An antibody Fv against a Bacillus DUF1659 protein

The surface that this binder covered combined a set of strands, bearing lysines and aromatic side chains, with an adjoining loop and a helical stretch rich in leucine and alanine. It belonged to a DUF1659 domain-containing protein from an unclassified Bacillus. All the structures and outcomes described here were computed, by predicting each complex and assessing its interface, and none was measured.

Target sequence: MMAMEVFKQSSMKLKFETGVDELGRPVYKSKTYAYVKNEATVDQVKQAADALGSLSTLPLGAIERSENFEII

Starting Fv: VH: EVKLEESGGGLVQPGGSMKLSCAASGFTFSDYDMDWVRQSPEKGLEWVAEIWEKSYNYATNYAESVKGRFTISRDDSRSVVYLQMNNLKPEDTGIYYCTGEELQYWGQGTTLTVSS VL: DIVLTQSPASLAVSLGQRATISCRASESFLGVILNQGNWFQQKAGQPPKFLIYATDNLESGVPARFSGSGSGTDFSLIIHPVEEDDTAVYFCQQELAFIYTFGGGTKLEIK

In silico complex, binder last:
């Protein structure tokens, strides 16, 4: 019996710049959007993240995508 | 027990100013972002403003309808959040709620009426 | 930019029956994100109360007769069986990029 990856979920995290700490390093506040569609392409995720980011006056500093699979 | 108690509402003429206060207790106030949400019969529930806690440099966000006229602020030593409202318009009339923990906790509201 | 459209605006339901309230988000990019709908209950003379978060997760202390479902830009609140204590206005809500948007509300009456 072959092992299989079973898709569980995908999420995207948007990191917004909120300012700097006492040492001048960037401080981020993140929003994670769970349950991104399995079939969503990188381009679709980028477009959605940019659209979400445009709602905020804070600069969008980074977009991260995570995918989880169960091995059976 | 979490408590949020708003005050400072009342009657004001168009173009006037008003400052709302919200006293918080029952949680570590300095750890939480705080918001104002208003409600009117015509517009329903409308988010107004948010101020973040200290680790996010007290950053603020505003609804487009109030930008440039309203200022949210906080005093962590007194556990109070404020809303300074300038150049008030009749459409700003409503009940103003103080909220915390991503709208999890709500006060009872204070009523603002902007009318001649 | 984000508009949440609730339907119906009002609903009269017999005691013990099912009430269904629908919410639709206006922005198509939200079709990439599946479970971002929240529900609030507001009884007369009270502030809104958080009821359901992330489409189908009941807030602590909320009876199991409340449930939520949804996919993409569409999500629903279901109350079954309806009890007299459920008389209230119900609001859908989303938080996106630190902006909170509410639906117009649905008044539920028990007939």
């Amino acid at each position: 019996m072959m092992a299989m990856e079973v898709f569980k979920q995908s999420s995207m995290k948007l990191k917004f710049e909120t300012g700097v700490d006492e040492l001048g390093r960037p401080v981020y506040k993140s929003k994670t959007y769970a349950y991104v569609k399995n079939e969503a392409t990188v381009d679709q995720v980028k477009q959605a993240a940019d659209a979400l980011g445009s709602l905020s006056t804070l600069p969008l500093g980074a977009i991260e995508r995570s995918e989880n699979f169960e091995i059976i | 027990e979490v408590k949020l108690e708003e005050s400072g509402g009342g009657l004001v003429q168009p173009g006037g100013s008003m400052k709302l206060s919200c006293a918080a207790s029952g949680f570590t106030f300095s750890d939480y972002d705080m918001d104002w949400v208003r409600q009117s019969p015509e517009k329903g529930l409308e988010w107004v403003a948010e101020i973040w806690e200290k680790s996010y440099n007290y950053a603020t966000n505003y609804a487009e309808s109030v930008k440039g006229r309203f200022t949210i602020s906080r005093d962590d030593s007194r556990s109070v959040v404020y809303l300074q409202m300038n150049n008030l318009k009749p459409e700003d009339t409503g009940i103003y709620y103080c909220t915390g923990e991503e709208l999890q906790y709500w006060g009872q509201g204070t009523t603002l009426t902007v009318s001649s | 930019d984000i508009v949440l459209t609730q339907s119906p605006a009002s609903l009269a339901v017999s005691l013990g029956q099912r009430a269904t309230i629908s919410c639709r988000a206006s922005e198509s990019f939200l079709g990439v994100i599946l479970n971002q709908g929240n529900w609030f209950q507001q009884k007369a003379g009270q502030p809104p109360k958080f009821l359901i978060y992330a489409t189908d997760n009941l807030e602590s202390g909320v009876p199991a007769r409340f449930s939520g479902s949804g996919s993409g830009t569409d999500f629903s609140l279901i109350i079954h069986p309806v009890e007299e204590d459920d008389t209230a206005v119900y609001f859908c809500q989303q938080e996106l990029a630190f902006i909170y948007t509410f639906g117009g509300g649905t008044k539920l009456e028990i007939k």

Numbering runs sequentially along each chain and follows no antibody scheme. Binder residues are marked VH or VL, and unmarked residues belong to the target. At the start, VH D33 and VH E102 formed salt bridges with K29 and K31, while CDR-H2 lay near T18. CDR-L1 made backbone hydrogen bonds with Y35 and K37, and CDR-L3 reached between the strands and the helical leucines. Each candidate carried one mutation and was compared with the baseline, the best design up to that point.

The first candidate was VL F98→Q, in CDR-L3, where the phenylalanine rested against F16, K29 and K31. It came out behind in the prediction. The glutamine could not be placed with confidence, so its contacts are unknown. A ring can cover both another aromatic and the hydrocarbon stems of lysines, and a polar amide was probably a poor substitute.

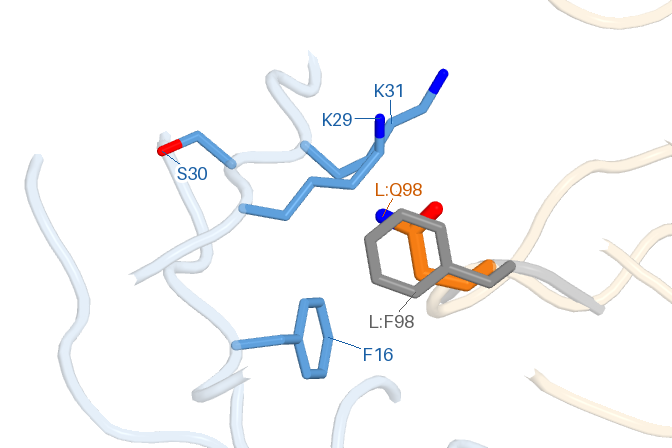
VL F98→Q beside F16, K29 and K31, with the old side chain in gray, the new one in orange and target residues in blue. Dashes in these pictures mark polar contacts in a single prediction; some don't hold up in repeat predictions, and the text doesn't count them.

In CDR-L1, VL N35→W replaced an asparagine that touched Y35. The prediction put this candidate about level with the baseline. The tryptophan found no consistent contact with the target. VL V32 gained Q44, while VL F29 lost A48 and VL Q36 lost Y33. Extra bulk seemed to offer little when it had no surface to rest on.

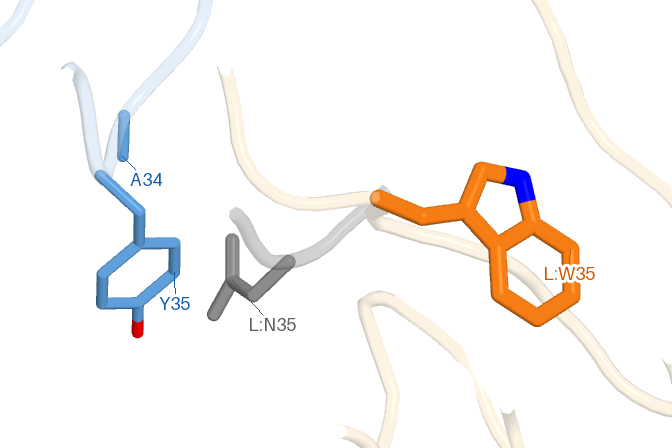
VL N35→W with A34 and Y35 of the target.

VL L96→V shortened a CDR-L3 side chain that lay against Y33 and L52. This candidate fell behind. The valine only grazed Y33, L52 and L55, and although VH N61 gained a hydrogen bond to T57, CDR-L1 lost contacts, including the backbone bond from VL L34 to Y35. Valine probably lacked the reach to fill the space between strand and helix.

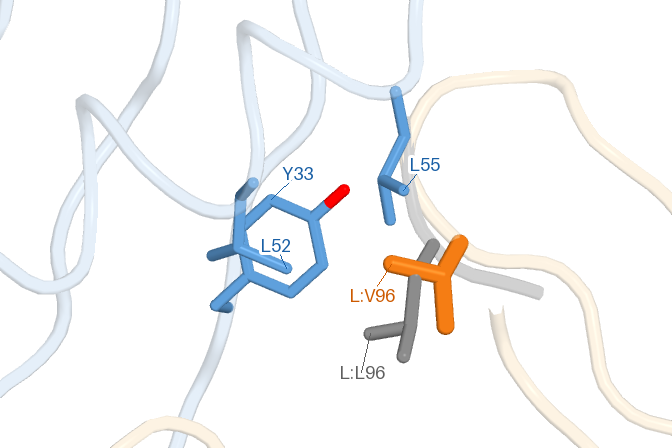
VL L96→V near Y33, L52 and L55.

The alanine changed by VH A59→I, in CDR-H2, had no lasting contact with the target. The mutation came out ahead in the prediction and entered the baseline. Isoleucine reached T18, and elsewhere VH Y56 gained V27 and VL V32 gained Q44 and V45, though VL F29 lost A48. The longer nonpolar side chain plausibly closed a gap that a methyl group could not span.

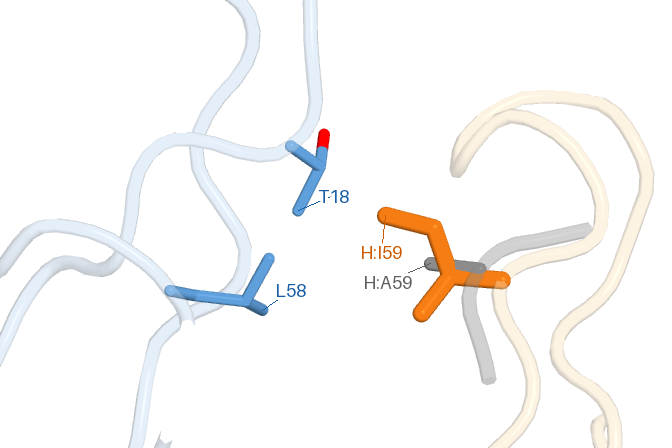
VH A59→I alongside T18 and L58.

VL A97→T altered a CDR-L3 residue that touched L55 and hydrogen-bonded to Y33 through its backbone. It came out neither ahead nor behind, and alanine stayed. Threonine kept those interactions, added F16, L52 and S56, and formed a hydrogen bond to the backbone of L52. CDR-L1 gained some contacts but lost hydrogen bonds to K37 and A34, and VL I99 left L55. The gains and losses may simply have cancelled.

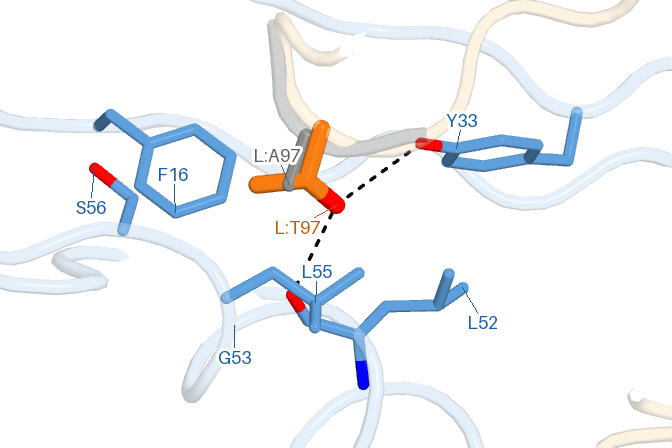
VL A97→T among F16, Y33, L52, L55 and S56.

Back in CDR-H2, VH N57→F removed an asparagine that hydrogen-bonded to the backbone of T18. The prediction placed it ahead, and it was carried forward with VH I59. The ring lay across T18, G19, V20 and V27. Glycine leaves the strand backbone uncovered and the valines supply a nonpolar rim, so covering this patch was probably worth more than an exposed hydrogen bond that water could also provide.

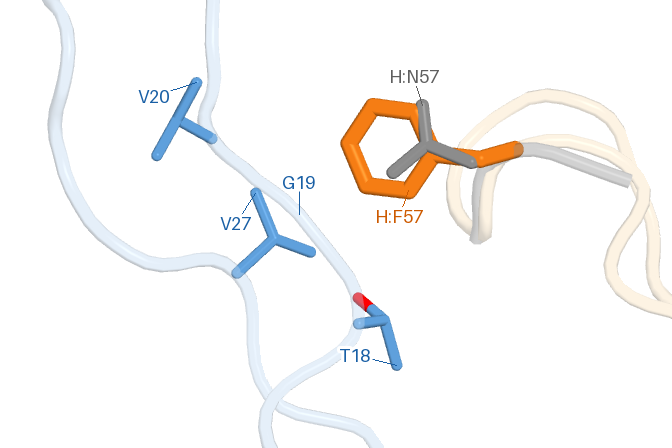
VH N57→F with T18, G19, V20 and V27.

VH W52→S changed the CDR-H2 tryptophan that contacted T18, K29 and L58. The candidate ended up behind the baseline. Serine made only a faint contact with K29. Nearby, VH E50 formed a salt bridge with K29, VH Y56 reached Y28 and VH I59 reached L58, while CDR-L1 lost some packing. These adjustments apparently could not make up for the missing aromatic surface.

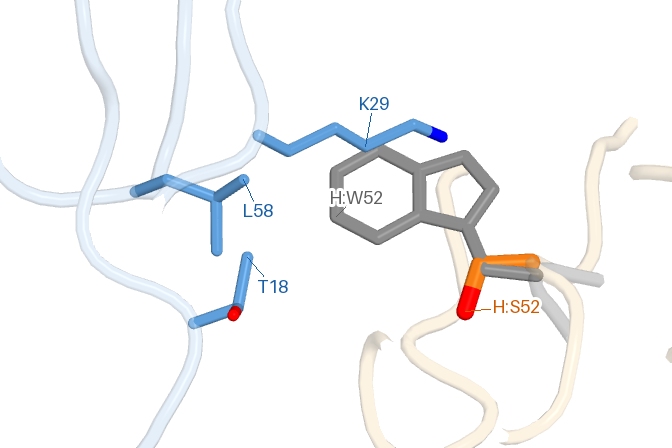
VH W52→S near T18, K29 and L58.

With VL L96→F, an aromatic ring took the place of the leucine between Y33 and L52. The prediction was essentially unchanged, and leucine was retained. Phenylalanine contacted the same residues, while VH W52 lost T18. Taken with the valine result, this suggested that the site needed at least the reach of leucine but offered no reward for more bulk.

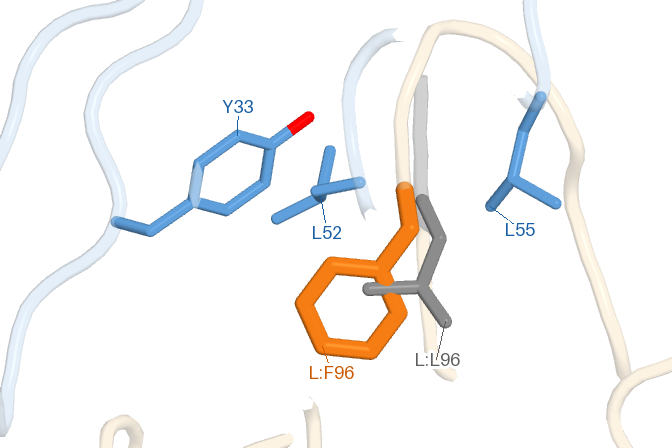
VL L96→F beside Y33, L52 and L55.

The next candidate, VH W52→F, again replaced the tryptophan lying against T18, K29 and L58. It came out ahead and became the baseline. Phenylalanine kept K29 and L58 and gave up T18, while VH I59 and VL F98 both gained contact with L58. Since serine had fallen behind, the likely reading is that a ring was useful here, and that a compact one let its neighbours close around L58.

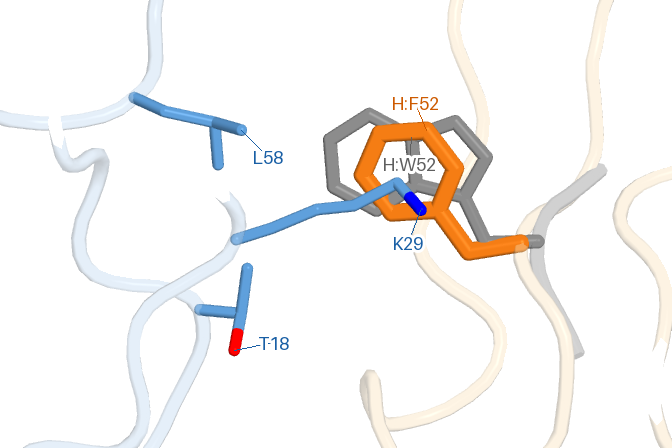
VH W52→F with T18, K29 and L58.

VL A97→V changed the alanine whose backbone was bonded to Y33. In the prediction it trailed the baseline. Valine preserved that bond and touched F16, L52 and S56, and VL I33 gained Y33. However, VH F52 lost L58, and the hydrogen bonds from VL Q36 to A34 and from VL D56 to Y35 disappeared. Added bulk may have displaced the binder, and valine, though shaped like threonine, had no hydroxyl to compensate with a new bond.

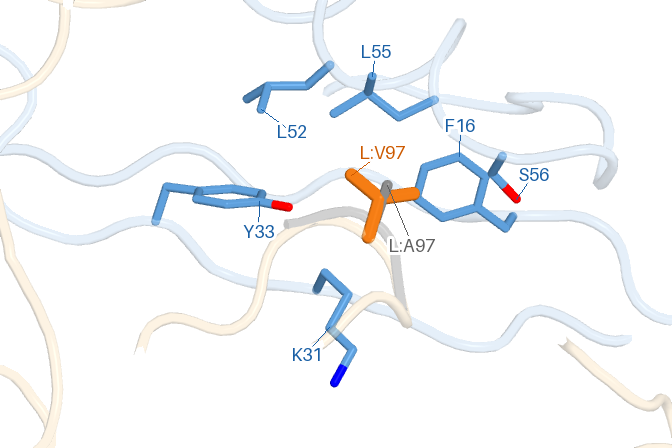
VL A97→V among F16, K31, Y33, L52, L55 and S56.

VH Y56→W enlarged a CDR-H2 aromatic that covered T18, V27 and K29. This one came out behind. Tryptophan kept all those contacts and added Y28, while VL E95 lost its hydrogen bond to Y33. The local contacts do not explain the result, and the link to that distant loss is uncertain.

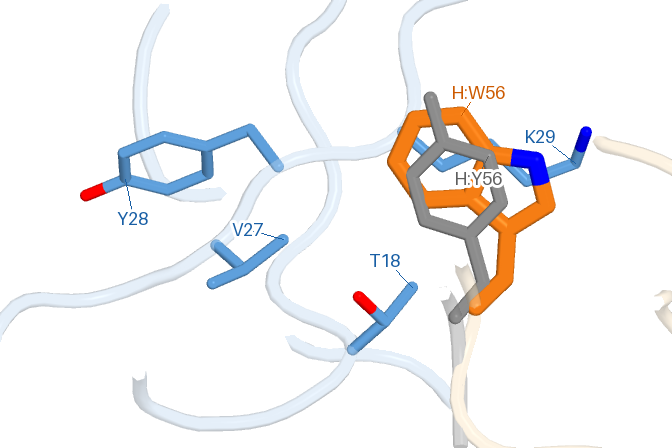
VH Y56→W beside T18, V27, Y28 and K29.

In CDR-L1, VL I33→H replaced an isoleucine nestled against M12, Y35 and V36. The prediction scarcely separated it from the baseline, which stood. Histidine contacted K37 instead, and VL L34 moved onto M12, losing its hold on Y35. The backbone bonds from VL V32 to K37 and from VL L34 to Y35 both went. Why these losses cost so little is unclear, though the loop may have had more than one workable arrangement.

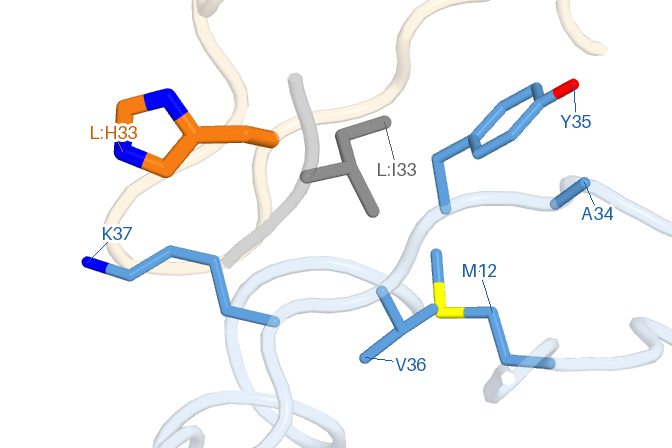
VL I33→H with M12, A34, Y35, V36 and K37.

VL Y100→A trimmed a CDR-L3 tyrosine that only brushed K31. The candidate ran level with the baseline and was not kept. Alanine made no persistent target contact, VL E95 lost its hydrogen bond to Y33, and VL I99 lost L55. The tyrosine probably contributed little directly to the interface.

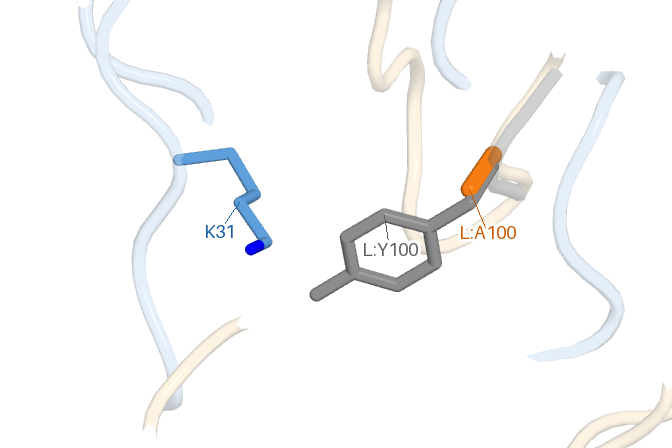
VL Y100→A near K31.

VL A97→Y put a large ring at the position whose backbone bonded to Y33. It finished behind in the prediction. Tyrosine touched L52, L55 and S56, but the backbone bond was gone. VL I33 traded V36 for Y33, VL V32 lost A48, and VL D56 lost its bond to Y35. As with valine, crowding was the likely cause, and the tyrosine hydroxyl did not reproduce the bond that threonine had made.

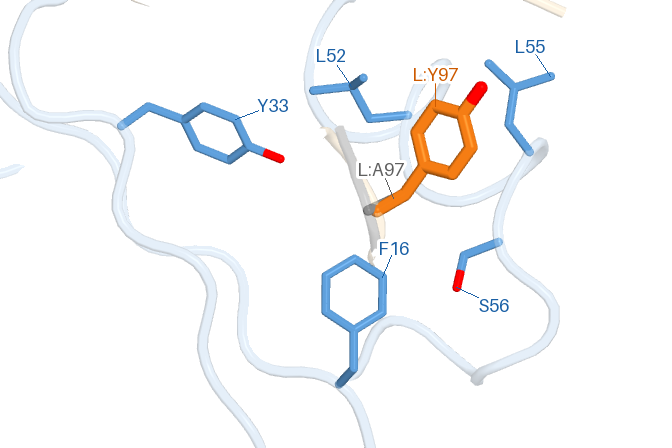
VL A97→Y among F16, Y33, L52, L55 and S56.

VL I33→Y substituted tyrosine for the isoleucine beside M12, Y35 and V36. It came out about even, leaving the baseline as it was. The new ring leaned on the target's Y33, and VL Q36 lost its hydrogen bond to the backbone of A34. With histidine also tolerated, this position appeared to accept quite different side chains, each finding its own partners.

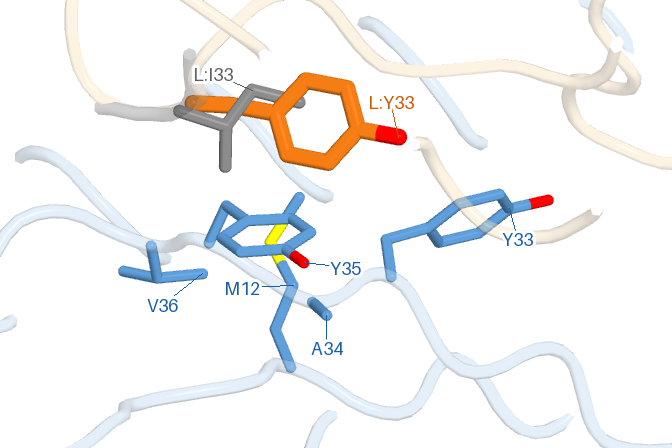
VL I33→Y with M12, Y33, A34, Y35 and V36 of the target.

The best design overall carried VH A59→I, VH N57→F and VH W52→F, all in CDR-H2, with VL unchanged. It came out far ahead of the starting Fv in the prediction, and its interface was modelled with confidence.

Final Fv: VH: EVKLEESGGGLVQPGGSMKLSCAASGFTFSDYDMDWVRQSPEKGLEWVAEIFEKSYFYITNYAESVKGRFTISRDDSRSVVYLQMNNLKPEDTGIYYCTGEELQYWGQGTTLTVSS VL: DIVLTQSPASLAVSLGQRATISCRASESFLGVILNQGNWFQQKAGQPPKFLIYATDNLESGVPARFSGSGSGTDFSLIIHPVEEDDTAVYFCQQELAFIYTFGGGTKLEIK

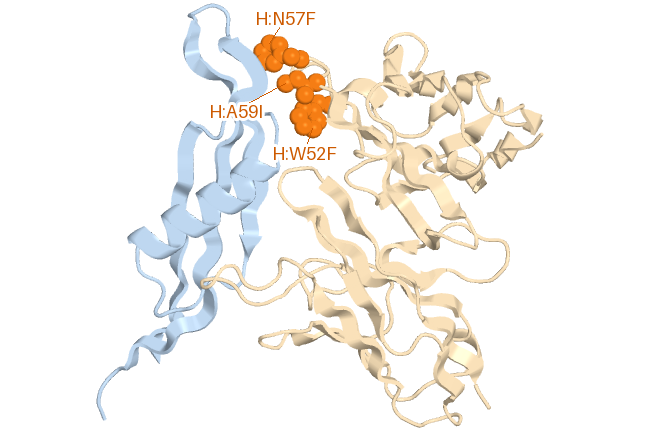
The whole final complex, with the target in pale blue, the binder in pale orange and the side chains that differ from the start as orange spheres.

For this target, the predictions favored nonpolar cover over the patch formed by T18, G19, V20, V27, the stem of K29 and L58. Phenylalanine suited VH 52 and VH 57, isoleucine suited VH 59, and tyrosine suited VH 56. In CDR-L3 they favored phenylalanine at VL 98 against F16 and the lysines, leucine or phenylalanine at VL 96 between Y33 and L52, and alanine or threonine at VL 97. The final model also retained salt bridges from VH D33 to K29 and from VH E102 and VL E95 to K31, although those acidic residues were never varied. CDR-L1 held Y35 and K37 through its backbone, and the substitutions tried at VL 33, VL 35 and VL 100 made little difference.

The predictions argued against shrinking VH 52 to serine or VL 96 to valine, putting glutamine at VL 98, enlarging VH 56 to tryptophan, and crowding VL 97 with valine or tyrosine. They favored added contact where it filled open surface and left the rest of the interface largely in place.